Q: How does the starting design, a 91-residue minibinder, sit on its target, a low molecular weight protein-tyrosine phosphatase from Ectothiorhodospiraceae?

Target: MATGKANLRRKPHILFVSQATSARTPMAAAYGAQMLGDLVEVRAAGMEVTAIDPRTRDALKQEGLKAEGLDSRRLDEDLLEWADLVVTLCADAQRIRLPERDSFVHKNWPIDSPARQATGSEDSKPYLRTRDEIKRRVHQLATSIKLMHR

Starting design: GETEEELMERLRREYPSPRGNEIADRAQEAYREIVADPEQREAMAKEDVDEATLMLYMKLDDLGGLELTPEERRESMRMLRALAELFKALQ

The two are predicted to dock like this:
């Protein structure tokens, strides 16, 4: 039987996870939806749910993006079962420990919290740097996925 | 080391059934498709085993999917990881 993209039943599921939901996960989800939305489904979660930082919204707005995932939720077993790929966004990979599962591939992107780097609530520079690094990594992931789908 | 044929025999033995055989066939097809394409093979060769497993999974999805239960998805991922490990050992 010939197979093709018209026979796809289920898009791969990518879950982005960081310690909080204020910056890194909404950034990753926004770029994931932009670059991969036709090929994958993207969700975001945090170990803790925190409000999206205004500097996160501004950083994404500069790129013409909205902060998808304003209602990001706490990581739970249902999300881990849903995922095919889990990407943790943490400078220290051991801070976010996931239960062992055979159902997903796990990668850590070593990206620190911009809130920890900021010198106050008005300092937006770490949010722009974090945005750019996440954009670069999502672009690399998108390139690999598209190569496998051609 | 284990050959591709020896690996596939082992994987089928570890998940025996017509359904398990179908999943193994598709995993092997995904592996062979990547290996047969020099650009895809070189891209996978540059990655660690975790990223190679993901590339195999994306190739399997592109070939047209099986409707997989959660258990079957876990088994397919296990088979793809084993193939990724074989691939890296042969580089």
């Amino acid at each position: 039987m010939a197979t093709g993209k018209a026979n796809l039943r289920r898009k791969p599921h990518i879950l982005f996870v960081s310690q909080a939901t204020s910056a890194r996960t909404p950034m990753a989800a926004a770029y994931g939806a932009q670059m991969l939305g036709d090929l994958v489904e993207v969700r975001a979660a945090g170990m803790e749910v925190t409000a999206i930082d205004p500097r996160t919204r501004d950083a994404l707005k500069q790129e013409g993006l909205k902060a998808e995932g304003l209602d990001s939720r706490r990581l739970d077993e249902d999300l881990l079962e849903w995922a095919d790929l889990v990407v943790t966004l943490c400078a220290d990979a051991q801070r976010i420990r996931l239960p062992e599962r055979d159902s997903f591939v796990h990668k850590n992107w070593p990206i620190d919290s911009p809130a920890r780097q900021a010198t106050g609530s008005e300092d937006s520079k770490p949010y722009l740097r974090t945005r750019d690094e996440i954009k670069r990594r999502v672009h690399q992931l998108a390139t690999s996925i598209k190569l496998m789908h051609r | 080391g284990e050959t591709e044929e020896e690996l596939m025999e082992r994987l089928r033995r570890e998940y025996p059934s017509p359904r398990g055989n179908e999943i193994a066939d598709r995993a092997q097809e995904a592996y062979r498709e990547i290996v047969a394409d020099p650009e895809q093979r070189e891209a996978m060769a540059k990655e660690d085993v975790d990223e190679a497993t993901l590339m195999l999974y994306m190739k399997l999805d592109d070939l047209g999917g099986l409707e997989l239960t959660p258990e079957e998805r876990r088994e397919s991922m296990r088979m793809l990881r084993a193939l990724a490990e074989l691939f890296k050992a042969l580089q």

A: The binder's helix 4 lies across a nonpolar patch formed by target Pro12, Leu85, Val105, Ile145 and Met148. Helices 2 and 3 meet the target's C-terminal end, while helix 5 faces its acidic Glu81, Asp84 and Asp102. All structures and outcomes here are computed, with nothing measured in a lab. Each variant is made from, and compared with, the best design so far, called the incumbent.

Q: What does M55V/R73I do? Met55 in helix 4 rests on target Met148, and Arg73 in helix 5 forms salt bridges with target Glu81 and Asp84.

A: The pair is predicted to diminish binding sharply, so the starting design stays. The model cannot place this variant reliably, leaving no new contacts to interpret. Lost packing, lost polar bonds or both could be responsible.

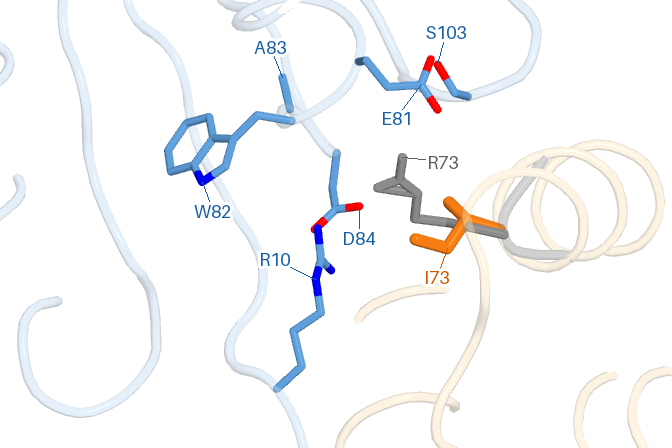
R73I laid onto the starting pose, with the old side chain gray, the new one orange, and target residues including Glu81 and Asp84 blue. Each close-up shows one of several predicted models, with close polar atoms joined by dashes; the discussion ignores those that don't recur across predictions.

Q: And Y57K/M58V, both in helix 4? Tyr57 hydrogen-bonds to target Arg10 and Asp84, while Met58 lies against target Pro12, Ile145 and Met148.

A: The modelled interface improves greatly, making this the incumbent. Lys57 forms a salt bridge with target Asp84, and Val58 still touches target Ile145 and Met148. Binder Asp61 also gains a salt bridge with target Arg10. Less bulk may let the helix settle more snugly, though neither mutation can be credited alone.

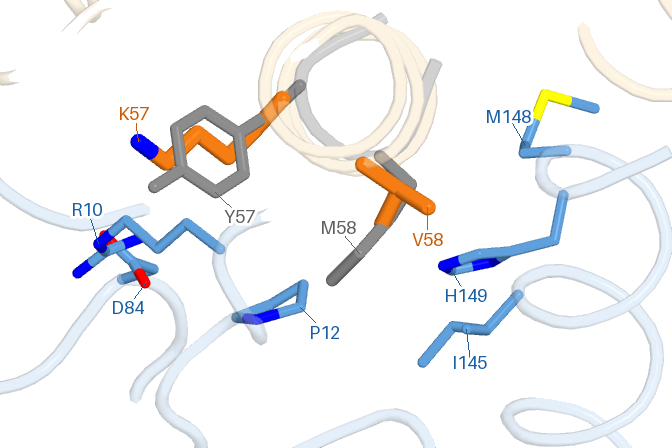
Y57K/M58V with target Arg10, Pro12, Asp84, Ile145 and Met148.

Q: What about D50Y/G65T? Asp50 in helix 4 touches target Val105, and Gly65, in a loop, grazes target Asn7 and Leu8.

A: This variant is expected to be a much weaker binder and is dropped. Tyr50 adds contact with target His106 and Thr65 remains peripheral, but binder Lys57 and Asp61 lose their salt bridges. Either the bulky ring or a less flexible loop might pull helix 4 out of position.

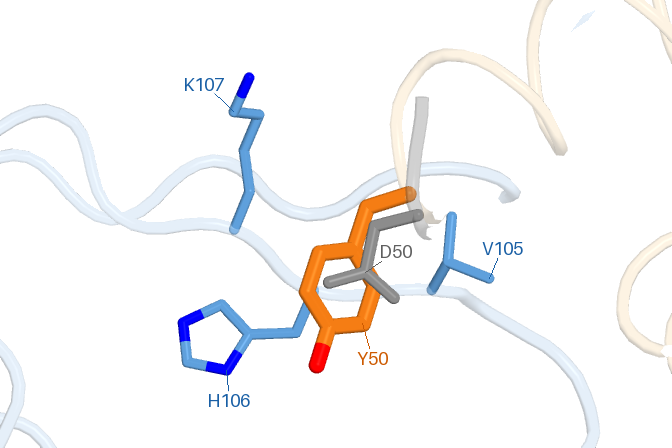
D50Y beside target Val105, His106 and Lys107.

Q: How does D61G/R81D fare? Asp61 in helix 4 pairs with target Arg10, and binder Arg81 in helix 5 hydrogen-bonds to the backbone of target Phe104.

A: It is far less likely to bind, by the model. Gly61 hardly reaches target Arg10, binder Asp81 has no stable partner, and binder Asp62 loses its salt bridge with target Arg9. Both mutations remove polar links, and glycine may also loosen the helix.

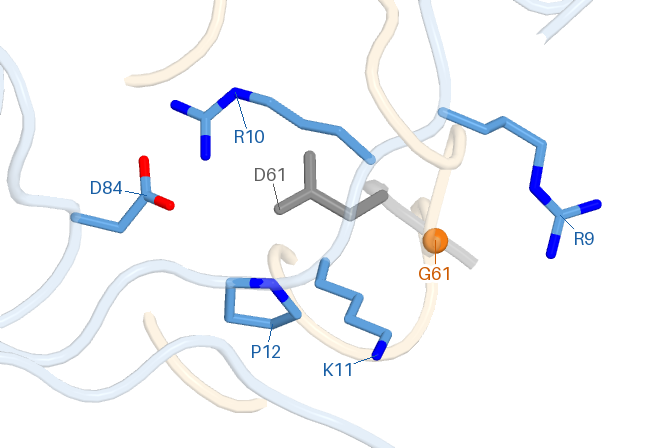
D61G near target Arg9, Arg10, Pro12 and Asp84.

Q: Met77 in helix 5 sits against target Ser103 and Phe104. What happens with M77F?

A: Predicted binding is about the same, so the incumbent stands. The ring additionally reaches target Asp102 and Val105, while contacts elsewhere are both gained and lost. There seems to be room for an aromatic group, without a clear benefit from it here.

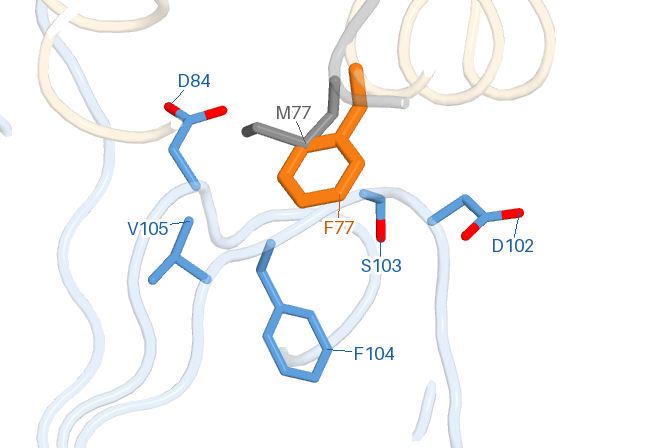
M77F against target Asp102, Ser103, Phe104 and Val105.

Q: Ile34 in helix 2 and Met55 in helix 4 both touch target Met148. What comes of I34K/M55F?

A: The modelled interface deteriorates badly. Lys34 makes no lasting contact, and although Phe55 still meets target Met148, the binder shifts and its Gln40 and Val58 lose packing. A charge or a rigid ring may fit poorly in this nonpolar cluster, but their effects cannot be separated.

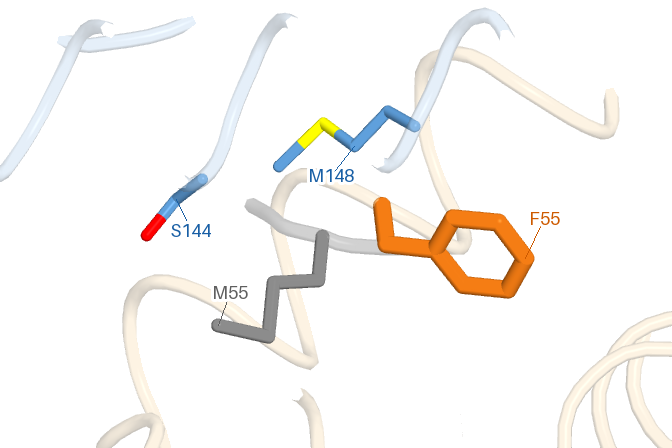
M55F next to target Ser144 and Met148.

Q: What about D61A/R74K? Asp61 pairs with target Arg10, while Arg74 in helix 5 pairs with target Glu81 and touches target Asp102 and Ser103.

A: A much weaker binder is expected, so neither mutation is kept. Ala61 rests on target Pro12, and Lys74 only skims arginine's former partners. Losing two salt bridges is the likely cost, with lysine perhaps too short to stand in for arginine.

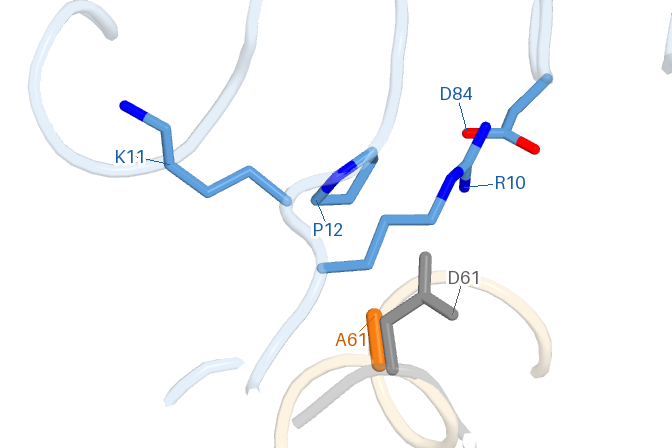
D61A beside target Arg10, Lys11, Pro12 and Asp84.

Q: And D37E/K59M? Loop residue Asp37 forms a salt bridge with target Arg150, and Lys59 in helix 4 hydrogen-bonds to the backbone of target Met148.

A: Together they are expected to hurt a great deal. Glu37 finds no steady partner, and Met59 leans on target Arg150 without the hydrogen bond. Binder Glu39 and Glu51 also lose salt bridges, to target Arg150 and Lys107 respectively. The polar links around the target's C-terminus probably matter.

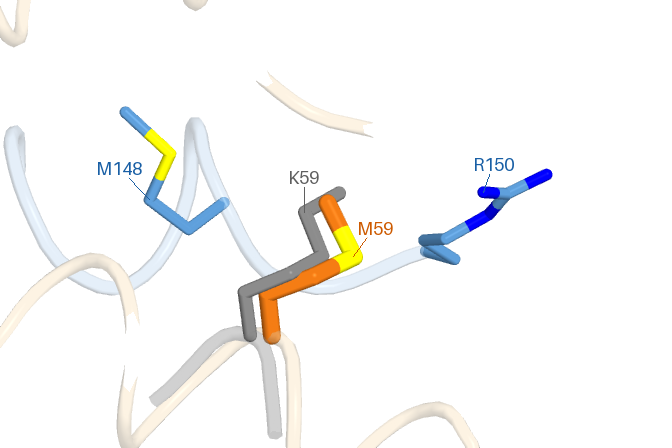
K59M with target Met148 and Arg150.

Q: What does K57L do in helix 4, where Lys57 pairs with target Asp84 but sits near the like charge of target Arg10?

A: The modelled interface holds about level, and lysine stays. Leu57 still rests against target Asp84. The salt bridge may be dispensable, or its loss may be offset by relief from the repulsion.

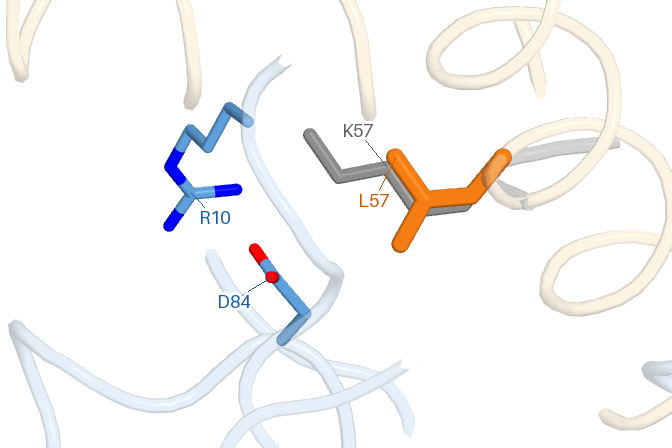
K57L near target Arg10 and Asp84.

Q: How about K59L, at the lysine bonded to the backbone of target Met148?

A: It is predicted to diminish binding severely. Leu59 scarcely meets target Met148, and binder Gln40, Glu51 and Asp62 each lose a contact. Leucine's side chain cannot donate a hydrogen bond, which suggests that lysine's amino group helps anchor helix 4.

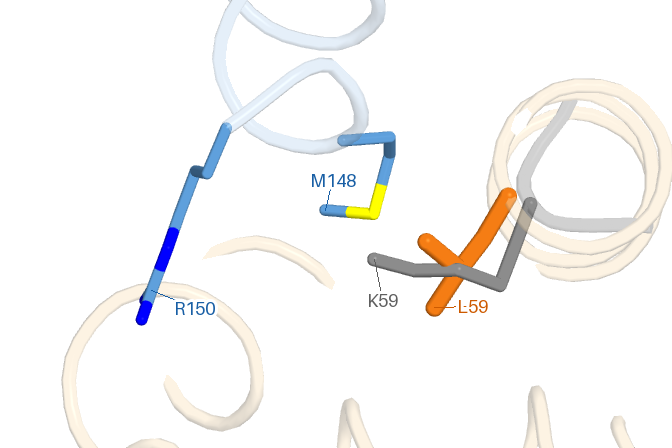
K59L beside target Met148 and Arg150.

Q: What happens with L54F/R73P? Leu54 in helix 4 touches target Leu85. Arg73 pairs with target Glu81 and Asp84 and bonds to the nearby target backbone.

A: Predicted binding hardly changes, and the incumbent remains. Phe54 spreads across target Pro12, Ile14, Asp84, Leu85, Leu141 and Ile145, whereas Pro73 only brushes target Asp102 and Ser103. Fuller nonpolar packing may offset the lost polar bonds or any strain from proline in a helix.

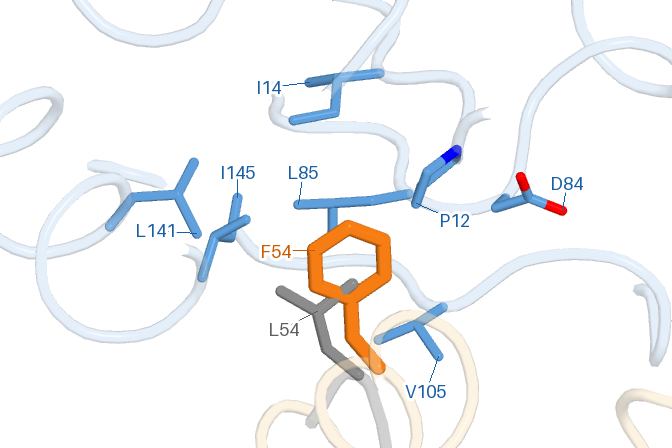
L54F among target Pro12, Ile14, Leu85, Leu141 and Ile145.

Q: And G65Y/M77N? Loop residue Gly65 lies at the edge of target Asn7 and Leu8, and Met77 rests on target Ser103 and Phe104.

A: The modelled interface deteriorates, so both are set aside. Tyr65 touches target Leu8 and Arg10, with a backbone hydrogen bond to the former, and Asn77 bonds to the backbones of target Asp102 and Ser103. However, binder Arg73 loses its salt bridge with target Glu81. The new bonds may not repay that loss and the missing methionine packing.

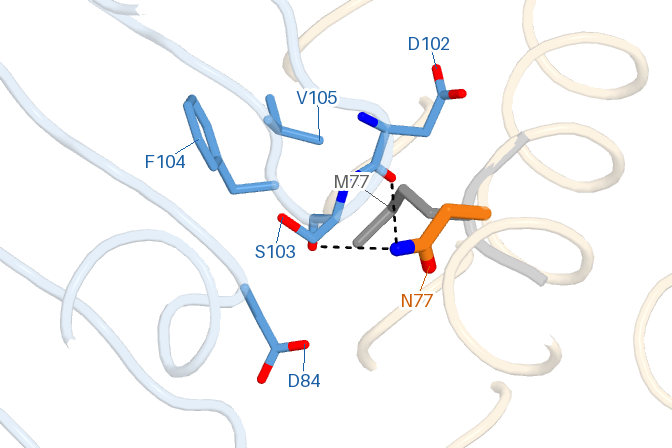
M77N with target Asp102, Ser103 and Phe104.

Q: What does K59Q do, putting an amide where Lys59 bonds to the backbone of target Met148?

A: By the model, this variant is far less likely to bind. Gln59 makes only glancing contact with target Met148, and binder Asp62 loses contacts with target Arg9 and His149. Polarity alone seems insufficient. Taken with methionine and leucine, this points to lysine's reach and positive charge.

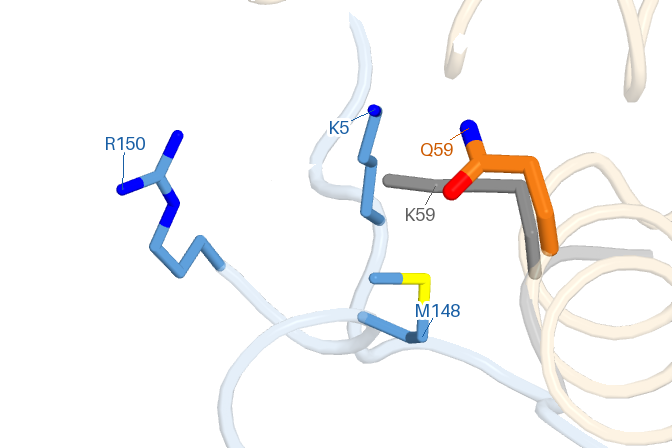
K59Q near target Lys5, Met148 and Arg150.

Q: Asp37 pairs with target Arg150, and Arg73 with target Glu81 and Asp84. How does D37L/R73W fare?

A: The combination is expected to hurt badly. Leu37 has no lasting partner, while Trp73 hydrogen-bonds to target Asp84 but cannot form salt bridges. Binder Asp61 also loses its pairing with target Arg10. Lost charge pairing at several sites is a plausible cause, with neither mutation isolated.

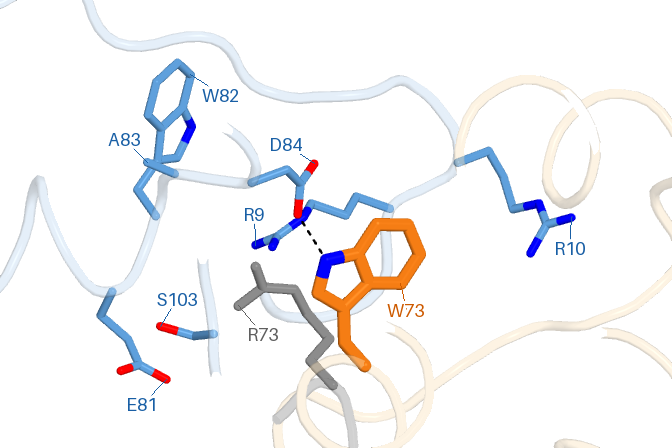
R73W beside target Arg10, Glu81, Asp84 and Ser103.

Q: What about E39Y/R73H? Glu39 in helix 3 touches target Leu147 and pairs with target Arg150, and Arg73 has those same two acidic partners.

A: It is about as likely to bind, by the model, and is not carried forward. Tyr39 only grazes the target, while His73 hydrogen-bonds to target Asp84 and rests on target Ser103. The original salt bridges appear dispensable here, though one mutation could mask the other.

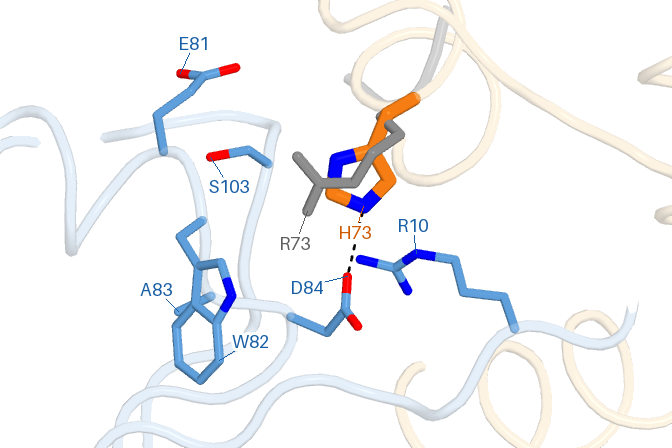
R73H with target Glu81, Asp84 and Ser103.

Q: And R73K/M77F, a turn apart in helix 5? Arg73 pairs with target Glu81 and Asp84, and Met77 lies on target Ser103 and Phe104.

A: The pair is predicted to boost binding and becomes the incumbent. Lys73 keeps the salt bridge with target Asp84 and bonds to the backbones of target Glu81, Trp82 and Ala83. Phe77 covers target Asp84, Asp102, Ser103 and Phe104. Since M77F alone makes little difference, lysine probably contributes, either directly or by leaving the ring more room.

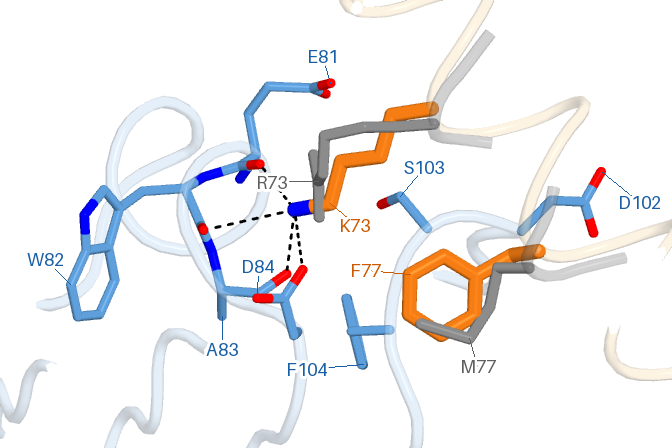
R73K/M77F against target Glu81, Asp84, Asp102, Ser103 and Phe104.

Q: What does L54F do on its own, where Leu54 touches target Leu85?

A: The modelled interface improves, and this variant takes over as incumbent. Phe54 reaches target Pro12, Ile14, Asp84, Leu85, Val105 and Ile145, and binder Lys59, Lys73 and Phe77 each gain a contact. The ring seems to fill a largely nonpolar hollow better than leucine, a benefit that R73P may have cancelled earlier.

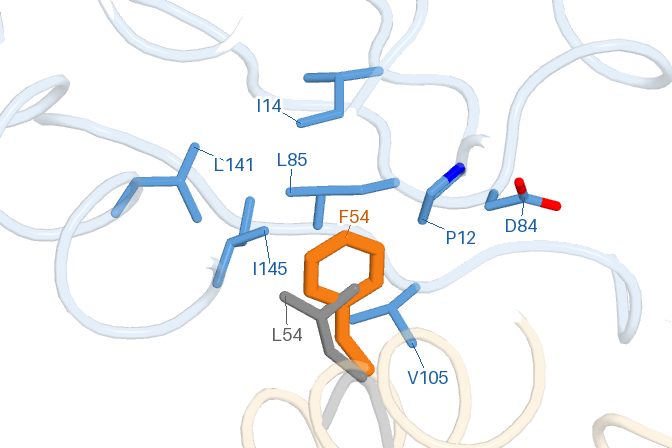
L54F among target Pro12, Ile14, Leu85, Val105 and Ile145.

Q: Which design comes out best overall?

A: The one carrying L54F/Y57K/M58V/R73K/M77F. Its interface is confidently modelled, and it is expected to be a much stronger binder than the start.

Final design: GETEEELMERLRREYPSPRGNEIADRAQEAYREIVADPEQREAMAKEDVDEATFMLKVKLDDLGGLELTPEEKRESFRMLRALAELFKALQ

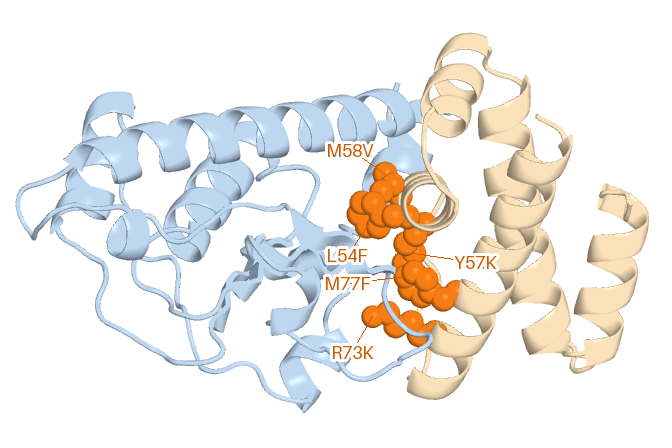
The final complex, with the target pale blue, the binder pale orange, and side chains that differ from the start as orange spheres.

Q: What does this target want from a binder?

A: The predictions favor a nonpolar center on helix 4, with Phe54 in the hollow around target Leu85 and compact Val58 on target Ile145 and Met148. Binder Met55 and Ile34 also cover that methionine.

Around this center, they favor well-placed charges. The clearest case is Lys59, bonded to the backbone of target Met148. Paired mutations also support keeping Asp37 for target Arg150, Asp61 for target Arg10, and Arg74 for target Glu81. On helix 5, Lys73 together with Phe77 suits the surface around target Asp84 and Ser103. Position 57 accepts lysine or leucine, and position 39 appears tolerant.

The predictions argue against neutral replacements for Lys59 and against removing the aspartates at 37 and 61. Less certainly, since these changes come only in pairs, they disfavor disturbing Ile34 or Met55, enlarging Gly65, or putting a small polar side chain at 77.